The surface this binder covers mixes greasy and polar ground: one face of a helix where oily side chains sit beside charged ones, a short helical stretch from farther along the chain, and loops that border both. The target is a DUF460 domain-containing protein from an unclassified Candidatus Nanohaloarchaea, and the binder is a nanobody. Nobody has measured binding here: structures and outcomes alike are computed by a structure prediction model.

Target sequence: MNEKPLIIGIDPGNTSAVAALNLNGETEFLISRKEFSHHEIIRIIVENGYPLVIAADREEIPSTVNKIASSLGAKKFTPENDLSRRRKDKLGKGDNSHEKDAYASALHAYKSLSKQIRKINSRAETDSEKLDVARKHLLKT
Starting binder sequence: QVQLQESGGGLVQAGGSLRLSCAASGSNLSGASMGWYRQAPGKQREFVAISRASIGIVAGSVKGRFTISRDNAKNTVYLQMNSLEPEDTAVYYCNVYIGGGEYWGQGTQVTVSA

The two are predicted to dock like this:
């Protein structure tokens, strides 16, 4: 049973990568694939938890990331300015540059939403309760 | 092998309702991801809804109008479609993921007339 709230970072391209963090900032999964289809990305996300946030590393959300976020009803997160290569190198984890960029997107969103995330964590203990709190306080904003 | 049988499609007037069913055989699907995609003429197949365990997610474009549910005893997933609009006209496909395998139904036509 996997209602775990997730903060998702997606790096789209010929090789796409998806990173997922839980509300404690811990990595739930990090994966990249050539020709990583929309429905495969949706499936892997939903198999591992509930996508609260879907993030990119650019101020203007890439069309692929926007479509997936809209499909899943997730909060879209983008940085105020494109994340620099240096910032992504500092934040990133993974076996290749795509995974590192996806991870950096997720972690930046996690840090940027830290106040809201702490509120969720303080008001709820179970994943189901956290989703209820998130629906009221994160997804409506 | 998992086999999927879809039913419940048809012609309906705008504002109407339909309930799609997708019955699965050949495996216990209680832990599976089960969902619906649709494809309108000349368009790419798009996500409509997915159910896994106690979670159901519907696409933003149908939120508030469509509800996904499942009956694990019958190995069946349902898509309740209310307040249908002509833009909902498409072939609707059932999709199931279990044990690393992906399965698609044959599709059922939904046509919403003005």
């Amino acid at each position: 049973m996997n209602e775990k709230p997730l903060i998702i970072g997606i790096d789209p391209g010929n090789t796409s990568a998806v990173a997922a963090l839980n509300l404690n900032g811990e990595t739930e999964f990090l994966i990249s694939r050539k020709e990583f289809s929309h429905h495969e990305i949706i499936r892997i996300i939903v198999e591992n938890g509930y996508p609260l946030v879907i993030a990119a590393d650019r101020e203007e959300i890439p069309s692929t990331v926007n479509k997936i976020a809209s499909s899943l009803g997730a909060k879209k997160f983008t940085p105020e300015n494109d994340l620099s290569r240096r910032r992504k190198d500092k934040l990133g984890k993974g076996d290749n540059s795509h995974e590192k960029d996806a991870y950096a997107s997720a972690l930046h969103a996690y840090k940027s939403l830290s106040k809201q995330i702490r509120k969720i964590n303080s008001r709820a203990e179970t994943d189901s309760e956290k989703l209820d709190v998130a629906r009221k306080h994160l997804l409506k904003t | 092998q998992v086999q999927l049988q879809e039913s419940g499609g048809g012609l309906v007037q705008a504002g109407g309702s339909l309930r799609l069913s997708c019955a699965a055989s050949g495996s216990n699907l209680s832990g599976a991801s089960m969902g619906w995609y649709r494809q309108a003429p000349g368009k790419q197949r798009e996500f409509v809804a997915i159910s896994r365990a106690s979670i159901g997610i519907v696409a933003g474009s149908v939120k508030g109008r469509f509800t996904i549910s499942r009956d694990n005893a019958k190995n069946t997933v349902y898509l309740q479609m209310n307040s249908l609009e002509p833009e909902d006209t498409a072939v609707y496909y059932c999709n199931v993921y279990i044990g690393g395998g992906e399965y698609w139904g044959q599709g059922t036509q939904v046509t919403v007339s003005a």

Numbering runs sequentially along each chain as shown, so the nanobody positions are not Kabat numbers. In the starting model, binder F47 lies against target I42, S71 and L72, and I50 lies against V46. R52 covers V46 and E47, while I57 reaches Y50, P51 and L72. I55 rests on E3 and Y50, with S54 hydrogen-bonded to E3. From CDR3, Y97 sits on R43 and E102 hydrogen-bonds to H39, which Y37 also touches. Each mutant below is compared with the reference, meaning the best design so far.

In this model, S33G appears to leave the binder worse at binding the target. S33, in CDR1, only grazes target E47 in the reference. The model finds no placement of the mutant it can trust, so the new contacts can't be read. Glycine's extra flexibility may loosen the loop. The reference stays the starting design.

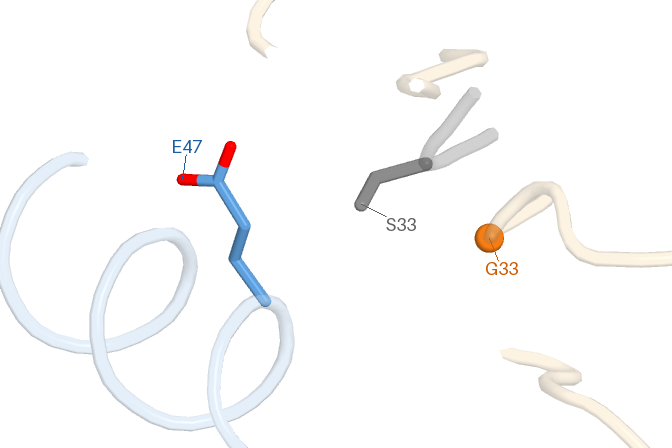
S33G on the binder beside target E47, with the old side chain gray, the new one orange and the target blue. Each close-up shows one of several predicted models, with close polar atoms joined by dashes; some don't hold up in repeat predictions, and the text doesn't count them.

The predicted interaction between the target and the S33A/I50R/A53V/I57F mutant suffers. I50 and I57 are the CDR2 residues on the oily ground around V46 and L72; S33 has only a light touch on E47, and A53 has no lasting contact. Again no reliable pose emerges. R50 would put a positive charge where an oily side chain sat, a plausible problem, but four substitutions came together and none can be singled out. The reference is unchanged.

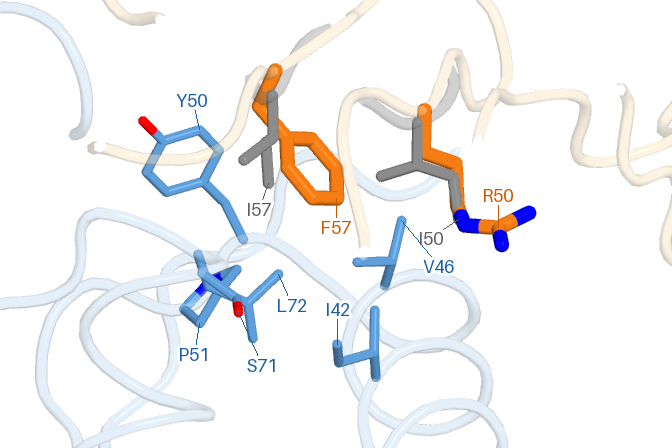
I57F and I50R laid onto the earlier design's pose, near target I42, V46, Y50, P51, S71 and L72.

With A53Q/A59T/Y97W/E102S, predicted binding comes out weaker than for the reference. In CDR3, Y97 lies on target R43 and E102 hydrogen-bonds to H39; in CDR2, A59 brushes S70 and S71. The mutant's placement is too uncertain to show what replaces these contacts. Serine lacks glutamate's negative charge, which may matter beside H39, though the other three substitutions could equally be responsible. The starting design remains the reference.

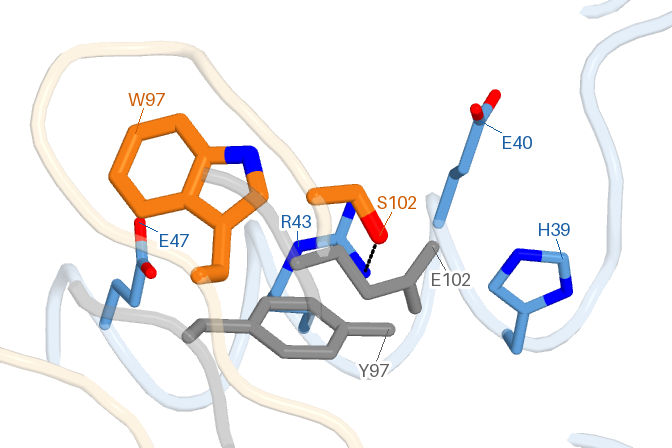
Y97W and E102S on the binder, with target H39, E40, R43 and E47.

In the R52Y/Y97Q mutant, the binder's hold on the target is predicted to be weaker. R52 of CDR2 covers V46 and E47, and Y97 sits on R43. Neither replacement can be placed with confidence. R52Y gives up a positive charge near E47 and Y97Q gives up an aromatic ring over R43; either loss could contribute, and the pair doesn't separate them. The reference stands.

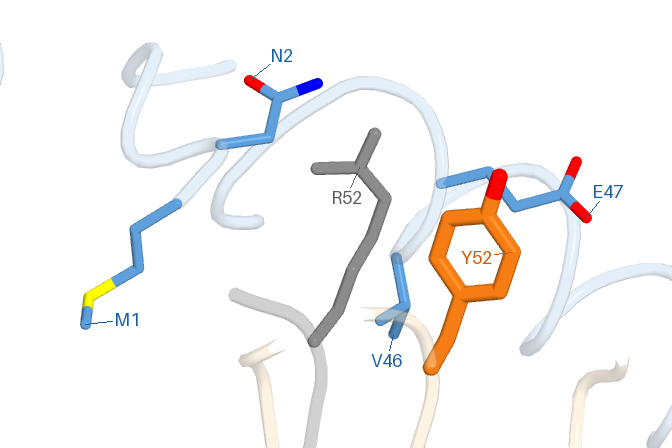
R52Y on the binder, with target M1, N2, V46 and E47.

The predicted effect of R52W/I55P/V58F/Y97R on binding is negative. R52 and Y97 hold the places just described, I55 rests on E3 and Y50, and V58 only skims S71. The model can't settle this mutant on the target either. R97 would bring a positive charge up to the positive R43, a likely source of repulsion, but the mixture hides each substitution's share. The starting design is still the reference.

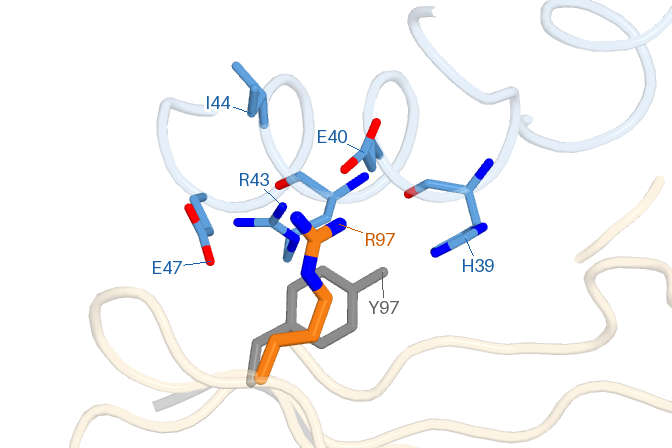
Y97R laid onto the earlier design's pose, near target H39, E40, R43, I44 and E47.

The thing to know about A59N is that it is predicted to strengthen the interaction with the target. A59, at the end of CDR2, makes only slight contact with S70 and S71. N59 rests firmly on S71 and hydrogen-bonds to it. That makes sense for a polar side chain facing a serine, where alanine has nothing to offer a hydrogen bond. As a single substitution, it owns the result. A59N is carried forward in the new reference.

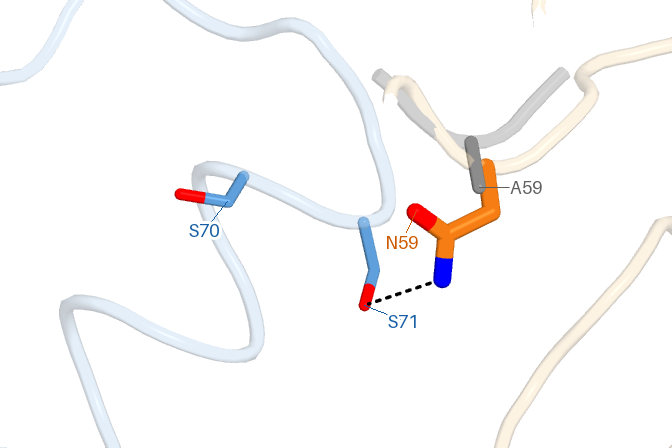
A59N on the binder, facing target S70 and S71.

In this model, I55R/E102H appears to leave the binder much worse at binding the target. In the reference, I55 lies against N2, E3 and Y50, while E102 both touches H39 and hydrogen-bonds to it. No trustworthy pose comes back for the mutant. E102H swaps an acid for a second histidine opposite H39, which may cost a favorable pairing; how much I55R adds is unknown. The A59N design stays the reference.

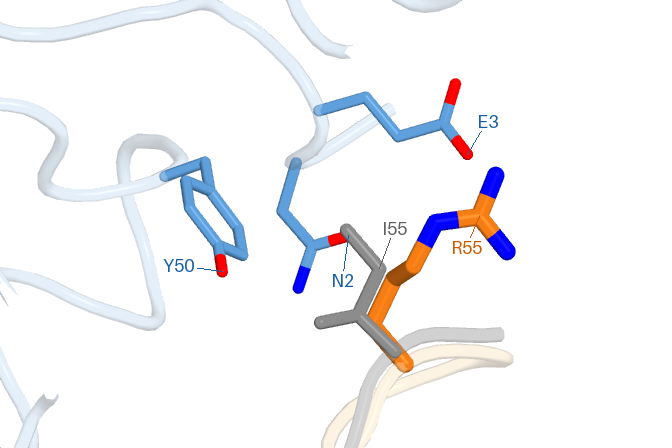
I55R laid onto the earlier design's pose, near target N2, E3 and Y50.

The predicted interaction between the target and the S33T/R52A/S54G/I57V mutant is about unaffected. T33 keeps the hydrogen bond to E47 that S33 makes, and A52 still touches V46 and E47. G54 retains a faint contact with M1 but not E3, and V57 trades P51 for V46 while staying on L72. N59 loses its hydrogen bond to S71. Much of the oily contact survives, which may be why so little changes overall. None of the four is adopted.

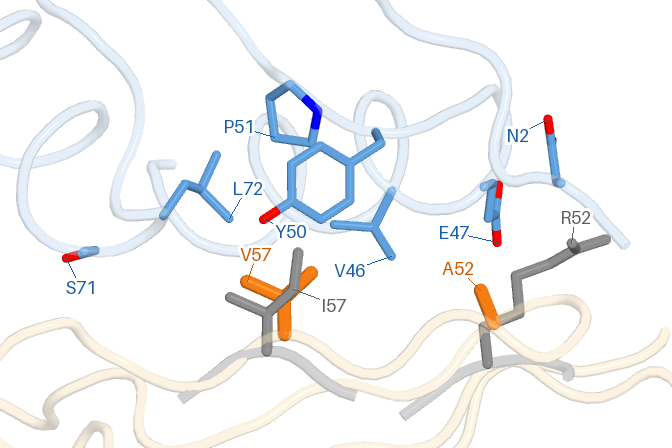
I57V and R52A on the binder, with target N2, V46, E47, Y50, P51, S71 and L72.

With A53L/Y97F, predicted binding comes out stronger than for the reference. A53 in CDR2 scarcely meets target N2, whereas L53 lies squarely against it. F97 keeps Y97's contacts with R43 and E47, so the ring stays while the hydroxyl goes. The larger side chain at 53 is the visible gain, but the pair can't divide the credit. Both substitutions join A59N in the new reference.

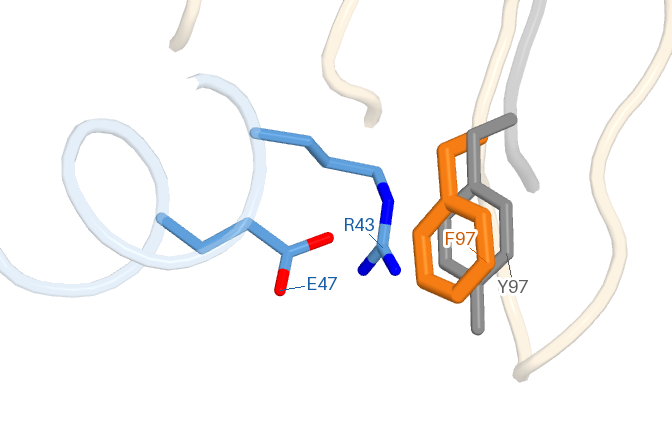
Y97F on the binder, with target R43 and E47.

In the L53M/N59S mutant, the binder's hold on the target is predicted to be far weaker. M53 keeps just a trace of L53's contact with N2, and S59 just a trace of N59's contact with S71. Nearby, F47 lets go of L72 and I50 lets go of I42. Serine is shorter than asparagine and may not reach S71 well, though the share of each substitution is unresolved. The reference keeps L53 and N59.

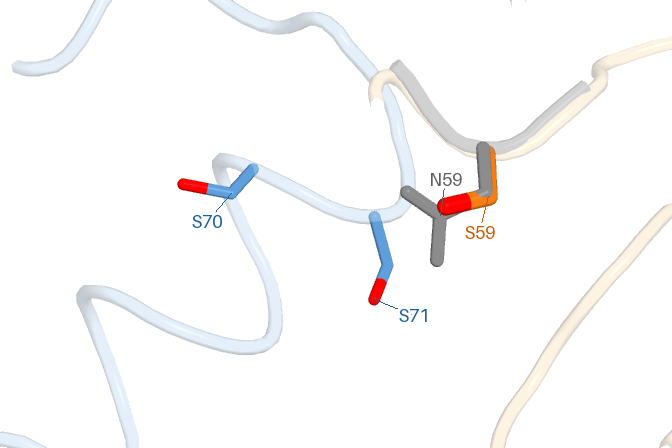
N59S on the binder, facing target S70 and S71.

The predicted effect of E102D on binding is positive. Both E102 and D102 hydrogen-bond to target H39. With D102, Y37 also hydrogen-bonds to H39 and the backbone of G60 bonds with S70, while I50 gives up I42. Aspartate keeps the negative charge on a shorter side chain, which may let the surroundings settle closer. This single substitution is carried forward.

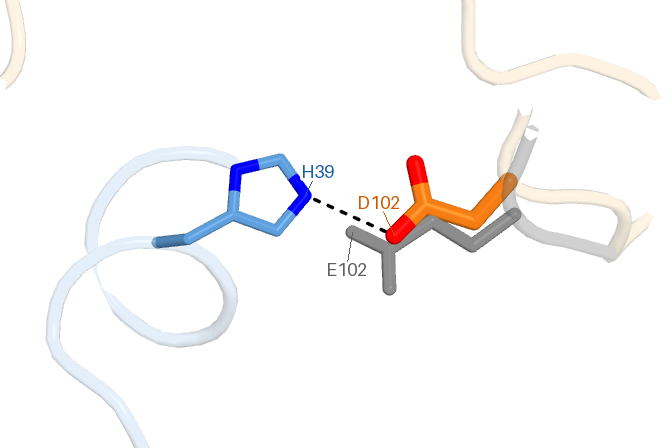
E102D on the binder, with target H39.

The thing to know about L53I is that it is predicted to weaken the interaction with the target. L53 lies against N2; I53 has no lasting contact with anything on the target. The two side chains are equally oily and the same size, so the difference is probably shape, with isoleucine branching closer to the backbone. L53 stays in the reference.

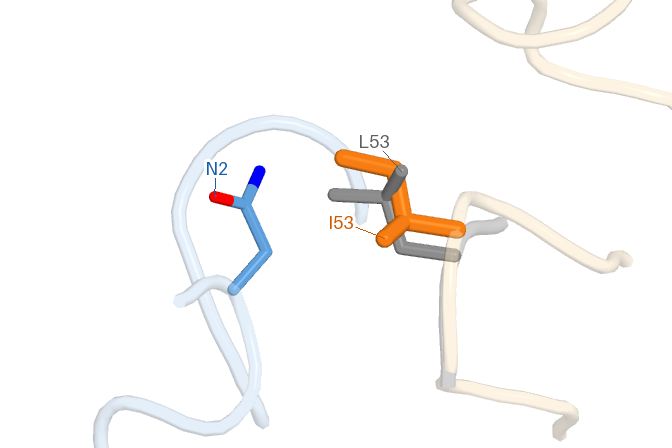
L53I on the binder, with target N2.

In this model, A32S/S33A/G56N/G101R appears to leave the binder better at binding the target. None of the four new side chains has a steady target contact, and S33A even gives up a faint one with E47. Elsewhere I50 regains I42, while G60 loses its backbone bond with S70. The contacts don't really explain the gain, and no single substitution can claim it. All four enter the reference.

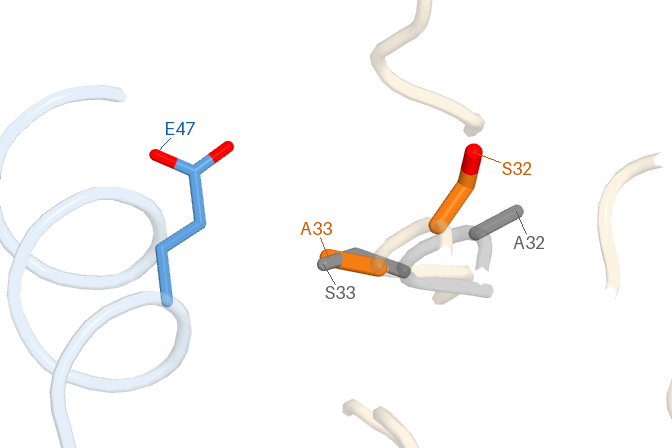
S33A and A32S on the binder, with target E47.

The predicted interaction between the target and the I50L mutant suffers badly. I50 lies against I42 and V46; L50 only skims I42, and the whole pose shifts. D102 gains a salt bridge with R43, but F47 loses L72, and R52 loses both its contact with E47 and its hydrogen bond to that residue's backbone. Leucine is just as oily, so shape is again the likely issue. I50 stays.

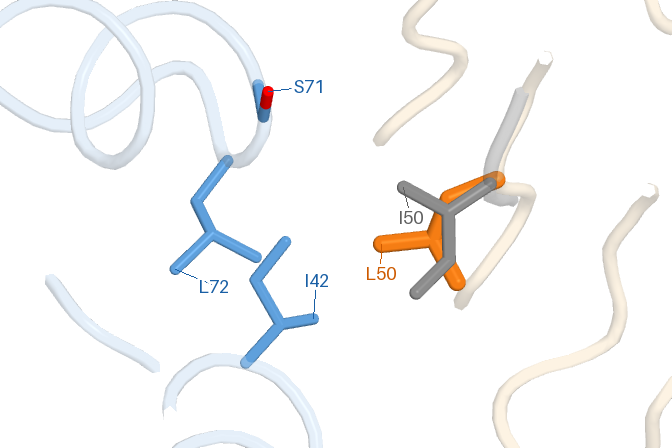
I50L with the old binder laid onto the new pose, near target I42, S71 and L72.

With G31N/G99N, predicted binding comes out about equal to the reference. G31 in CDR1 and G99 in CDR3 have no steady target contact, and neither do the asparagines. Side chains that stay off the target would be expected to change little. The reference keeps both glycines.

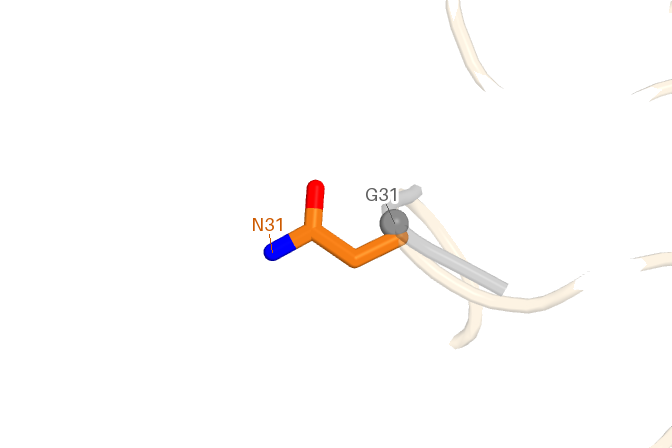
G31N on the binder, with no target residue close enough to be drawn.

In the I57V/R101E mutant, the binder's hold on the target is predicted to be far weaker. I57 touches Y50, P51 and L72; V57, one carbon smaller, keeps only L72. Position 101 makes no steady contact before or after, though its charge flips. The lost oily contact is a reasonable suspect, but R101E can't be cleared. Both original residues stay in the reference.

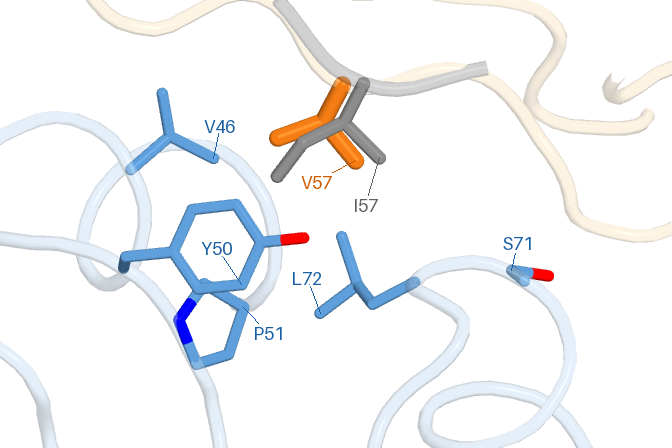
I57V on the binder, with target V46, Y50, P51, S71 and L72.

The predicted effect of L53G/N59A on binding is strongly negative. G53 hardly meets N2, A59 hardly meets S71, and F47 again loses L72. Both substitutions remove most of a side chain that was touching the target, which probably leaves gaps, though their shares can't be separated. The reference is kept.

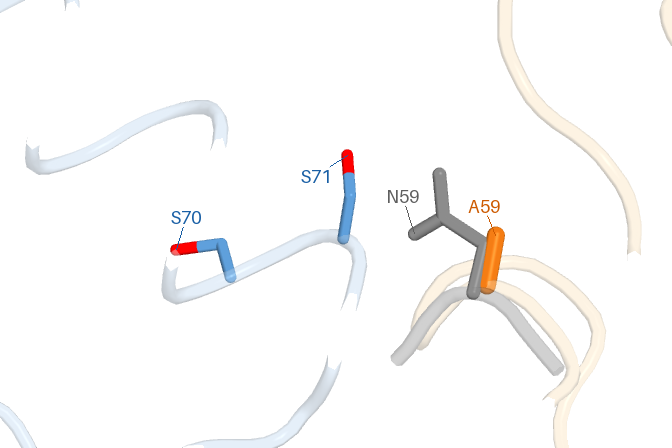
N59A on the binder, facing target S70 and S71.

The best design overall is therefore the reference carrying A32S, S33A, A53L, G56N, A59N, Y97F, G101R and E102D, predicted to bind far better than the start.

Final binder sequence: QVQLQESGGGLVQAGGSLRLSCAASGSNLSGSAMGWYRQAPGKQREFVAISRLSINIVNGSVKGRFTISRDNAKNTVYLQMNSLEPEDTAVYYCNVFIGGRDYWGQGTQVTVSA

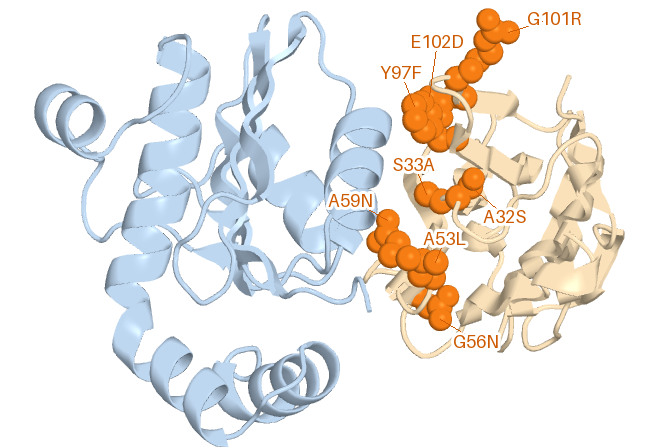
The whole final complex, target pale blue and binder pale orange, with the side chains that differ from the start as orange spheres.

So what does this target want from a binder? The predictions favor an oily center: F47 on I42, S71 and L72, I50 on I42 and V46, and I57 on Y50, P51 and L72. Shape matters at 50, where even leucine does much worse alone. At 57, valine appears in one neutral mutant and one far weaker one, so isoleucine is the safer choice. I55 also looks worth keeping, since proline and arginine there appear only in weaker mixed mutants.

Around that center, the predictions favor asparagine at 59 to meet S71, and leucine at 53 to lie against N2. Opposite H39, they favor a short acid at 102, with aspartate ahead of glutamate. An aromatic ring at 97 suits R43, with phenylalanine in the best design; tryptophan, glutamine and arginine appear only in weaker mixtures.

Some positions stay open. R52 contacts E47, yet alanine there sits in a neutral mutant, as does glycine at 54. At 33, glycine alone is unfavorable, while alanine turns up in both a weaker and a stronger mixture. The things to avoid, as far as these predictions go, are trimming 53 and 59 together, reshaping position 50, and, more tentatively, placing positive charge at 50, 55 or 97.